Interviewer: The target is an anti-sigma factor antagonist from Actinomycetota.

Target sequence: MARQVQSQPGEHELRARSARRATHAGGGPLEEQREAAAGATSAADSTNCEINERWVDRNVVVSVAGVVDMLTAPQLEQAIRAGLAKEPAGLVVDFSAVEFLASAGMGILVAIHDELSSGVTFCVVAEGPATSRPLKLLGIADIIPLYASVDEALAALSA

Starting minibinder sequence: NPPGGITVEEVEEYFAALAEIDGMLKADQASDEPPSPADLRPFRYLFREFRRLFIRIRRFRAANA

Structure prediction before any mutation:
């Protein structure tokens, strides 16, 4: 009932944070809303990225926003593989809204490229110092086609 | 040690290589001058040598899923 709450915080005060880390809860937030008692450090770090899939004719565009690093690269890989499983004629990874592209994300691109058969055209949209520059510096643009915009990539896939 | 011939040392080397490459990329973003091909060669070599470990690590994780 109504109890006086004078508990002294221990040395750490760490218990609490439960926060909700509903990164997989898309639009349905309450489903995993048990309390989030998992050592709740999520408020300090925004490592998530947002990934959307859309189709233009027989080509799939996987658009990525935010940060692609070791923590988020698995989400990128899952999205690319989910698109490939639908047997597109081509798949475009669109990095135009990416703020930072780390080597772990670039490793995903190379692994996908190396595993693809010749039946699917795979390319990347990237322009600017956070994305196309690192891809060019590491030589990835020499093996995976790179376009400045989704429109250019889609035009190339239609040719 | 992970089974399948991937050692803890190899995994640590892989993550150290990624961190080294990311450090170079961040230094490049802070610079107005593009790096020369000679400056890039060690990092391109490092990335290429460790992608084989990356593929093995991913195959190992998929086999254990």
């Amino acid at each position: 009932m109504a109890r006086q709450v004078q508990s002294q915080p221990g040395e750490h005060e760490l218990r609490a944070r439960s926060a909700r880390r509903a990164t997989h809860a898309g639009g349905g937030p309450l489903e995993e809303q048990r309390e989030a008692a998992a050592g709740a450090t999520s408020a300090a770090d925004s490592t998530n990225c947002e990934i959307n899939e859309r189709w233009v004719d027989r080509n799939v565009v996987v658009s990525v926003a935010g940060v692609v690093d070791m923590l988020t690269a698995p989400q990128l890989e899952q999205a690319i593989r989910a698109g490939l499983a639908k047997e597109p004629a081509g798949l475009v990874v669109d990095f135009s809204a990416v703020e930072f592209l780390a080597s772990a994300g670039m490793g995903i691109l190379v692994a996908i490229h190396d595993e693809l058969s010749s039946g699917v055209t795979f390319c990347v949209v990237a322009e600017g110092p956070a994305t196309s520059r690192p891809l060019k510096l590491l030589g990835i643009a020499d093996i995976i086609p790179l376009y400045a915009s989704v429109d250019e990539a889609l035009a190339a896939l239609s040719a | 040690n992970p089974p399948g011939g991937i050692t803890v040392e190899e995994v640590e080397e892989y993550f150290a290589a990624l961190a080294e490459i990311d450090g170079m990329l961040k230094a490049d973003q802070a610079s107005d001058e593009p790096p020369s091909p000679a400056d890039l060669r060690p990092f391109r070599y490092l990335f290429r040598e460790f992608r084989r470990l990356f593929i093995r690590i991913r195959r190992f994780r998929a086999a254990n899923a």

Designer: All structures and outcomes here are computed predictions, judged at the interface rather than measured.

Interviewer: The first trial mutates the binder with Lys26→Arg/Arg44→Gln. What happens?

Designer: It scores level with the starting design, which remains the baseline. Arg26 rests on target Phe100 as lysine does. The shorter Gln44 gives up hydrogen bonds to the target's Lys136 and Leu137 backbone, contact with Leu138 and a salt bridge to Asp142. The contacts don't explain why that costs so little.

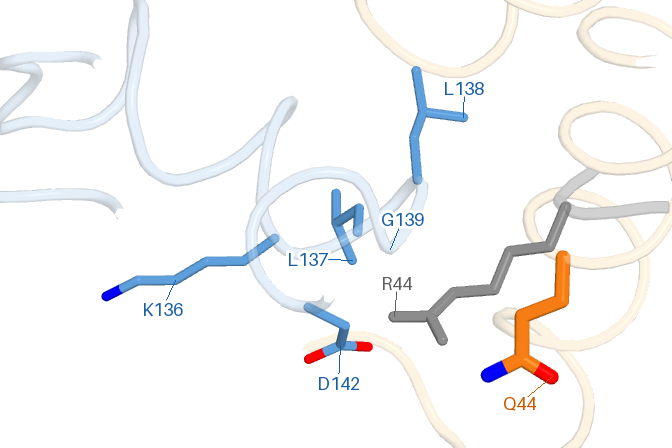
Arg44→Gln, with the old side chain gray, the new one orange, and target residues including Lys136, Leu137 and Asp142 blue. Dashes in these pictures mark polar contacts in a single prediction; the discussion ignores those that don't recur across predictions.

Interviewer: What about Arg58→Trp, in the second helix?

Designer: It is predicted to be tolerated, without gain, so the baseline stays. A salt bridge to target Glu77 gives way to packing against the target's Arg81, Ala111 and Glu115, plus a hydrogen bond to Glu115. The exchange appears roughly even.

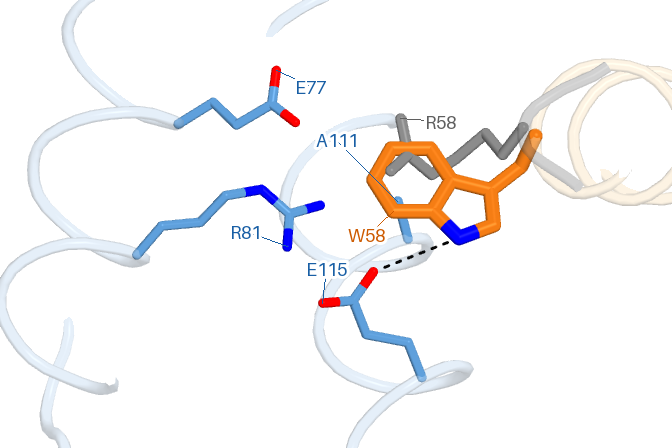
Arg58→Trp, overlaid near target Glu77, Arg81, Ala111 and Glu115.

Interviewer: And Asp22→Leu, in the first helix?

Designer: That scores far below the baseline. Asp22 sits against target Ala102 and hydrogen-bonds to both the backbone and side chain of target Ser103. With leucine, the binder cannot be placed reliably. Leucine is similar in size but cannot make those bonds, suggesting that they anchor the interface.

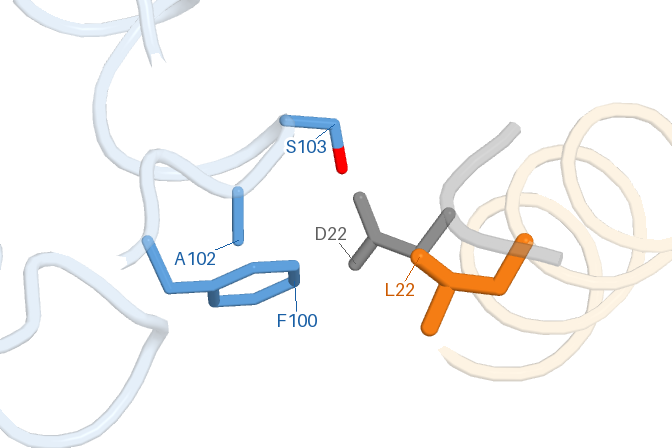
Asp22→Leu, laid onto the baseline pose beside target Phe100, Ala102 and Ser103.

Interviewer: How does Asp22→Ile/Pro35→Glu fare?

Designer: It is predicted to be severely damaging, and the binding arrangement becomes uncertain. In the baseline, the binder's loop residue Pro35 touches target Leu137. Replacing it may matter, but isoleucine's inability to bond with target Ser103 could be explanation enough.

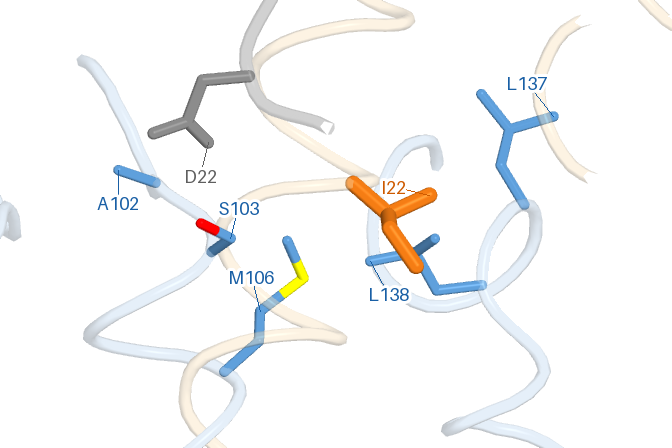
Asp22→Ile, laid onto the baseline pose near target Ala102, Ser103 and Met106.

Interviewer: What comes of Arg51→Tyr/Arg58→Asp?

Designer: The pair scores about the same as the baseline and is not kept. Tyr51 retains contact with target Val110 but loses the salt bridge to target Asp114. Asp58 pairs with the target's Arg81 while approaching its Glu77 and Glu115, so attraction and repulsion may offset each other as the binder moves.

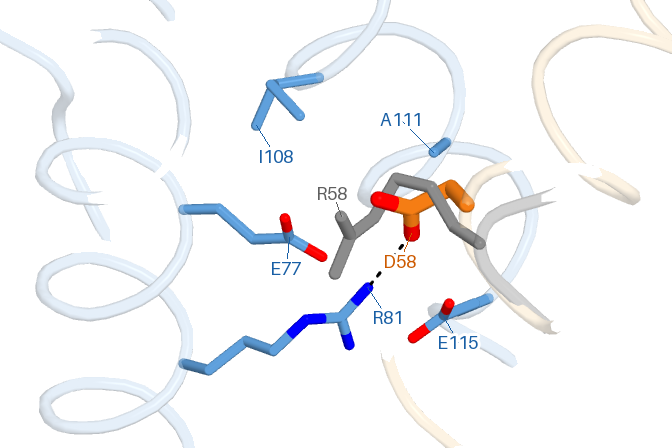
Arg58→Asp, overlaid near target Glu77, Arg81 and Glu115.

Interviewer: What does Phe54→Asn do?

Designer: It scores above the baseline and takes its place. On the second helix, a ring lying against target Gly107 becomes an amide that hydrogen-bonds to that residue's backbone, which glycine leaves accessible. The bond may help, though the binder also resettles, bringing its Phe50 against the same glycine.

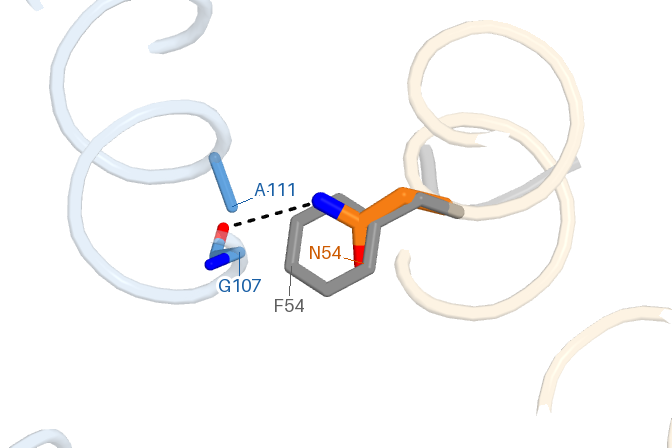
Phe54→Asn, overlaid beside target Gly107 and Ala111.

Interviewer: With Asn54 carried forward, what about Glu9→Tyr/Asp22→Met?

Designer: This scores far below the baseline, with no dependable placement on the target. The binder's Glu9 has no lasting contact to lose, so the likelier cause is methionine failing to replace aspartate's hydrogen bonds to target Ser103.

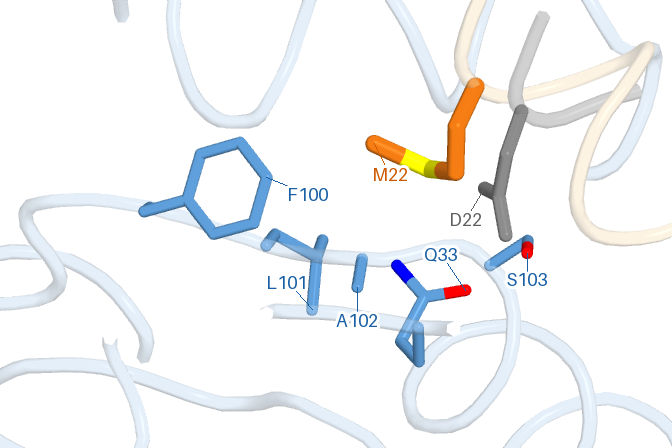
Asp22→Met, with target Phe100, Leu101, Ala102 and Ser103.

Interviewer: And Asp22→His/Arg51→Tyr?

Designer: It is predicted to be very damaging, leaving the complex too uncertain to read. The mutations remove the aspartate that holds target Ser103 and the arginine paired with target Asp114. Histidine can hydrogen-bond, but probably lacks the shape and charge this site favors.

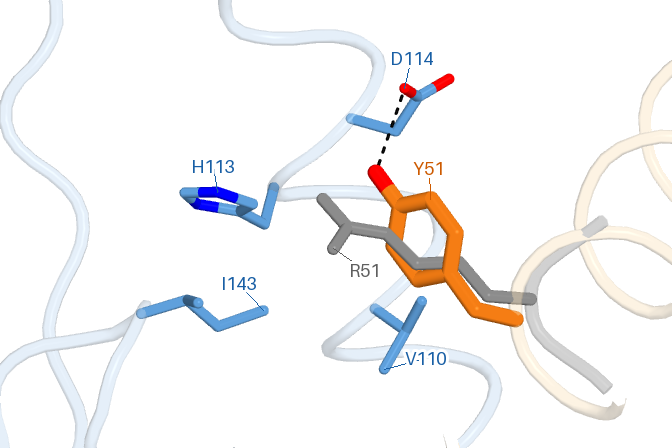
Arg51→Tyr, with target Val110, His113 and Asp114.

Interviewer: How about Ile21→Thr/Phe50→Tyr?

Designer: That scores below the baseline. Thr21 keeps isoleucine's contacts with target Ser103 and Leu138, while Tyr50 stays against target Gly107 and adds a hydrogen bond to its backbone. Threonine may be a poorer partner for the nonpolar leucine, but the binder also moves, and neither mutation is isolated.

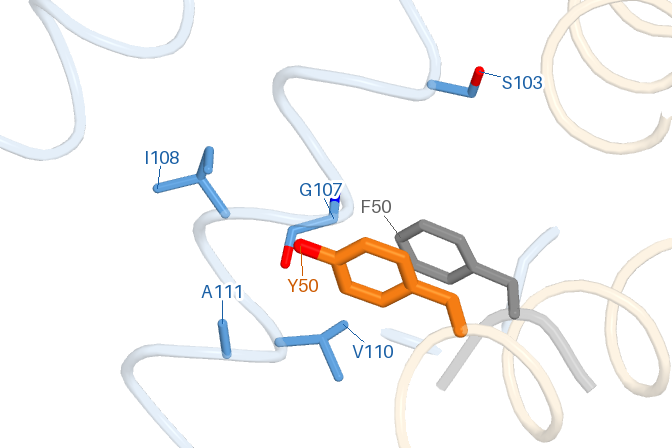
Phe50→Tyr, with target Ser103, Gly107 and Ile108.

Interviewer: What happens with Asp22→Leu/Phe50→Gln?

Designer: It scores far below the baseline, and no trustworthy arrangement emerges. Removing the ring that meets target Gly107 may contribute, but Leu22, unable to bond with target Ser103, is already very damaging alone.

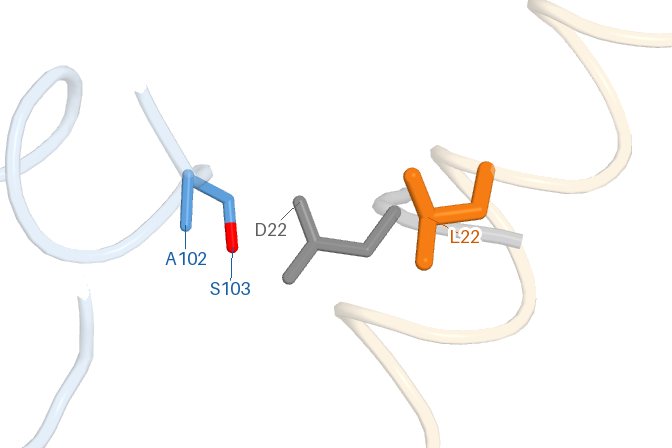
Asp22→Leu, with target Ala102 and Ser103.

Interviewer: And Leu18→Ala/Arg51→Tyr?

Designer: This is predicted to be strongly advantageous and becomes the baseline. On the first helix, Leu18 lies against target Ser103 and Ala104, whereas Ala18 only grazes target Met70 and Ser103. Tyr51 replaces the salt bridge to target Asp114 with a hydrogen bond and lies against target Val110 and Ala111. The binder repositions, its Tyr14 reaching target Met70 and its Leu25 reaching target Phe100 and Leu138. The smaller alanine may make room for this fit, but the gain belongs to the pair.

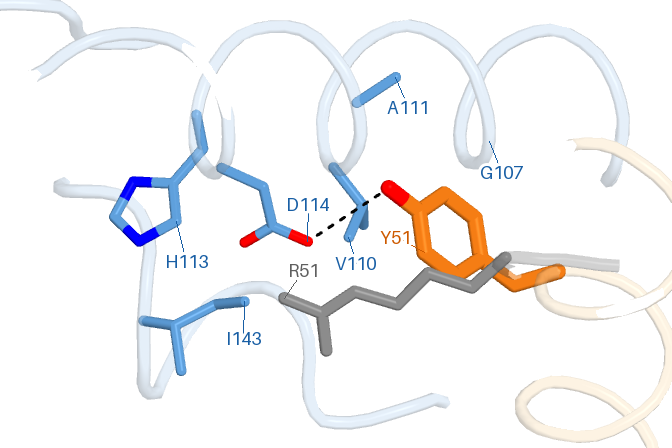
Arg51→Tyr, with target Val110, Ala111 and Asp114.

Interviewer: From there, what does Pro2→His/Phe50→Arg do?

Designer: It scores far below the new baseline. Binder position 2 makes no stable contact either way. Phe50 now rests on target Ser103, and Arg50 keeps that contact while bonding to the serine's backbone. However, the binder moves, separating its Leu25 from target Leu138 and its Tyr51 from target Ala111. A charge may be poorly accommodated here, despite the added bond.

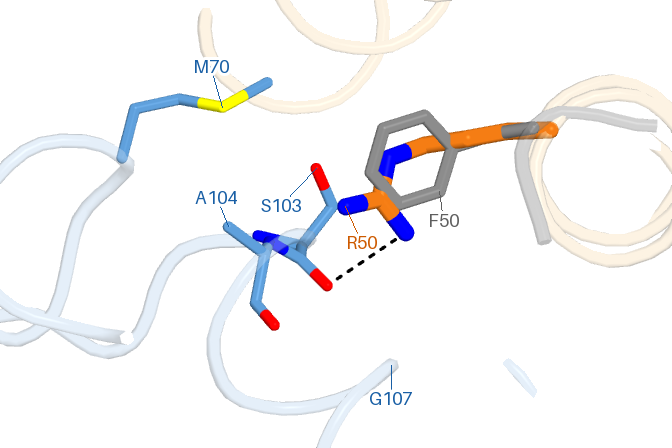
Phe50→Arg, with target Met70, Ser103, Ala104 and Gly107.

Interviewer: What about Phe43→Met/Asn54→Phe?

Designer: The pair scores above the baseline and is carried forward. Flexible Met43 settles against target Leu138, which Phe43 only brushes. Asn54 has by now lost its hold on the target, and the restored phenylalanine meets target Gly107 and Ile108. The preferred residue at binder position 54 may therefore depend on how the helix sits, although its effect is not separated from methionine's.

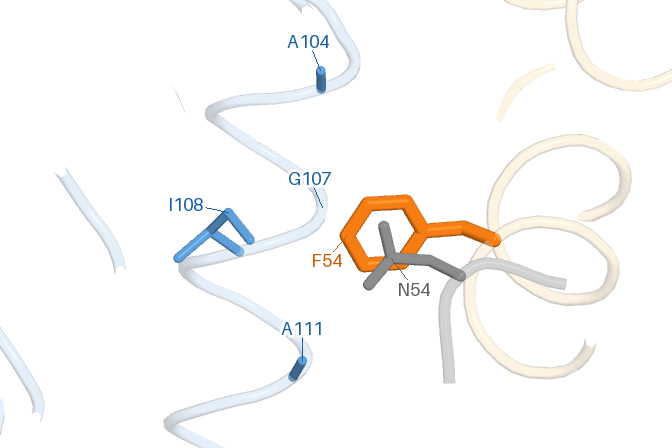
Asn54→Phe, with target Ala104, Gly107, Ile108 and Ala111.

Interviewer: How does Ile21→Leu compare?

Designer: It is predicted to be tolerated, leaving the baseline unchanged. Leucine keeps the contact with target Ser103 and adds one with target Leu138. These similarly sized nonpolar side chains seem interchangeable here.

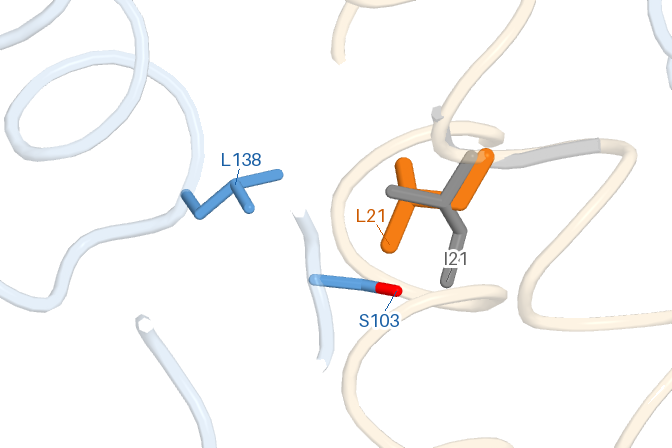
Ile21→Leu, overlaid beside target Ser103 and Leu138.

Interviewer: And Tyr14→Ile/Asp22→Leu?

Designer: That is predicted to be highly damaging. Ile14 still touches target Met70, but Leu22 leans on target Phe100 in an altered arrangement, without the hydrogen bonds to target Ser103. Nonpolar contact apparently cannot replace them.

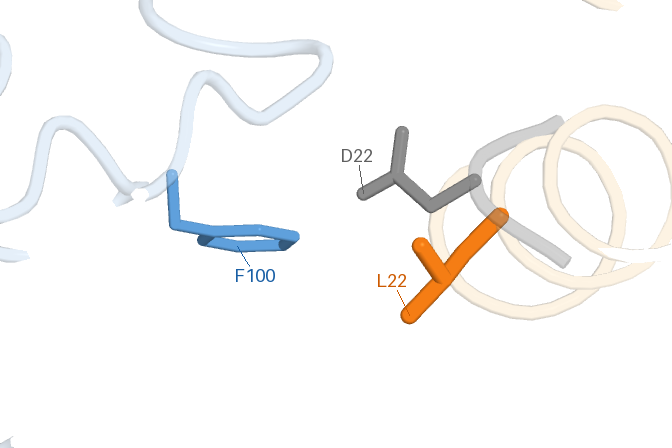
Asp22→Leu, overlaid beside target Phe100.

Interviewer: What comes of Tyr14→Phe/Lys26→Arg/Pro42→Arg/Phe47→Trp?

Designer: Together they score above the baseline and are kept. Phe14 and Arg26 preserve contacts with target Met70 and Phe100, respectively. Trp47 keeps the target's Met106, Leu138 and Ile140 as neighbors and trades Val110 for Ser103, while binder Met43 loses touch with target Leu138. The larger ring may cover this nonpolar patch better. Binder position 42 has no persistent contact before or after, though replacing proline could steady the second helix. No single mutation can take the credit.

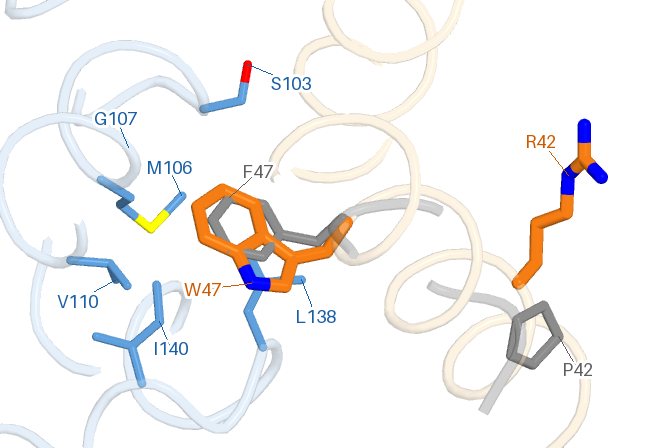
Phe47→Trp and Pro42→Arg, with target Ser103, Met106, Leu138 and Ile140.

Interviewer: Which design ranks highest overall?

Designer: That latest variant, which scores far above the start and has a confidently predicted interface. It carries Tyr14→Phe/Leu18→Ala/Lys26→Arg/Pro42→Arg/Phe43→Met/Phe47→Trp/Arg51→Tyr, with position 54 back at phenylalanine.

Its sequence is: NPPGGITVEEVEEFFAAAAEIDGMLRADQASDEPPSPADLRRMRYLWREFYRLFIRIRRFRAANA

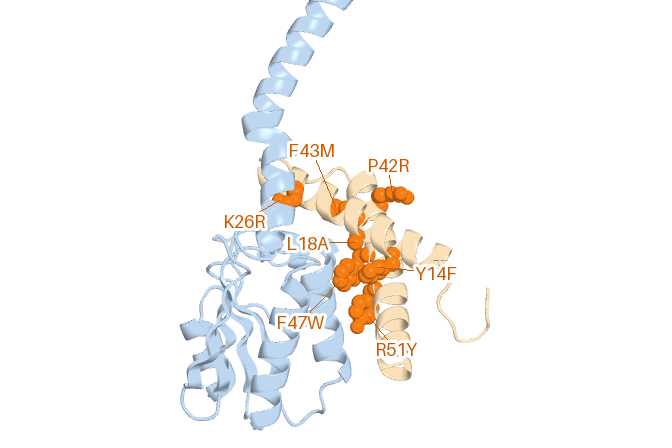
The whole final complex, with the target pale blue, the binder pale orange and side chains that differ from the start as orange spheres.

Interviewer: So what does this target want from a binder?

Designer: Above all, the predictions favor aspartate at binder position 22, hydrogen-bonded to target Ser103. Around it they favor nonpolar cover: binder Phe14 and Phe15 on target Met70, Leu25 on target Phe100 and Pro134, Pro35 and Leu40 on target Leu137, and a large aromatic at 47 against target Met106, Leu138 and Ile140. Small Ala18 is favored together with Tyr51, which bonds to target Asp114, and Met43 together with Phe54.

Charged contacts elsewhere look more negotiable. The best design pairs its Asp28 with target Arg133 and its Arg58 with target Glu77 and Glu115, but variants replacing binder Arg44 or Arg58 hold level.

The predictions argue against replacing binder Asp22, since every variant that does so scores far below its baseline. More tentatively, because the evidence comes from paired mutations, they favor keeping binder position 21 nonpolar and avoiding polar or charged replacements for Phe50, even those that add a hydrogen bond.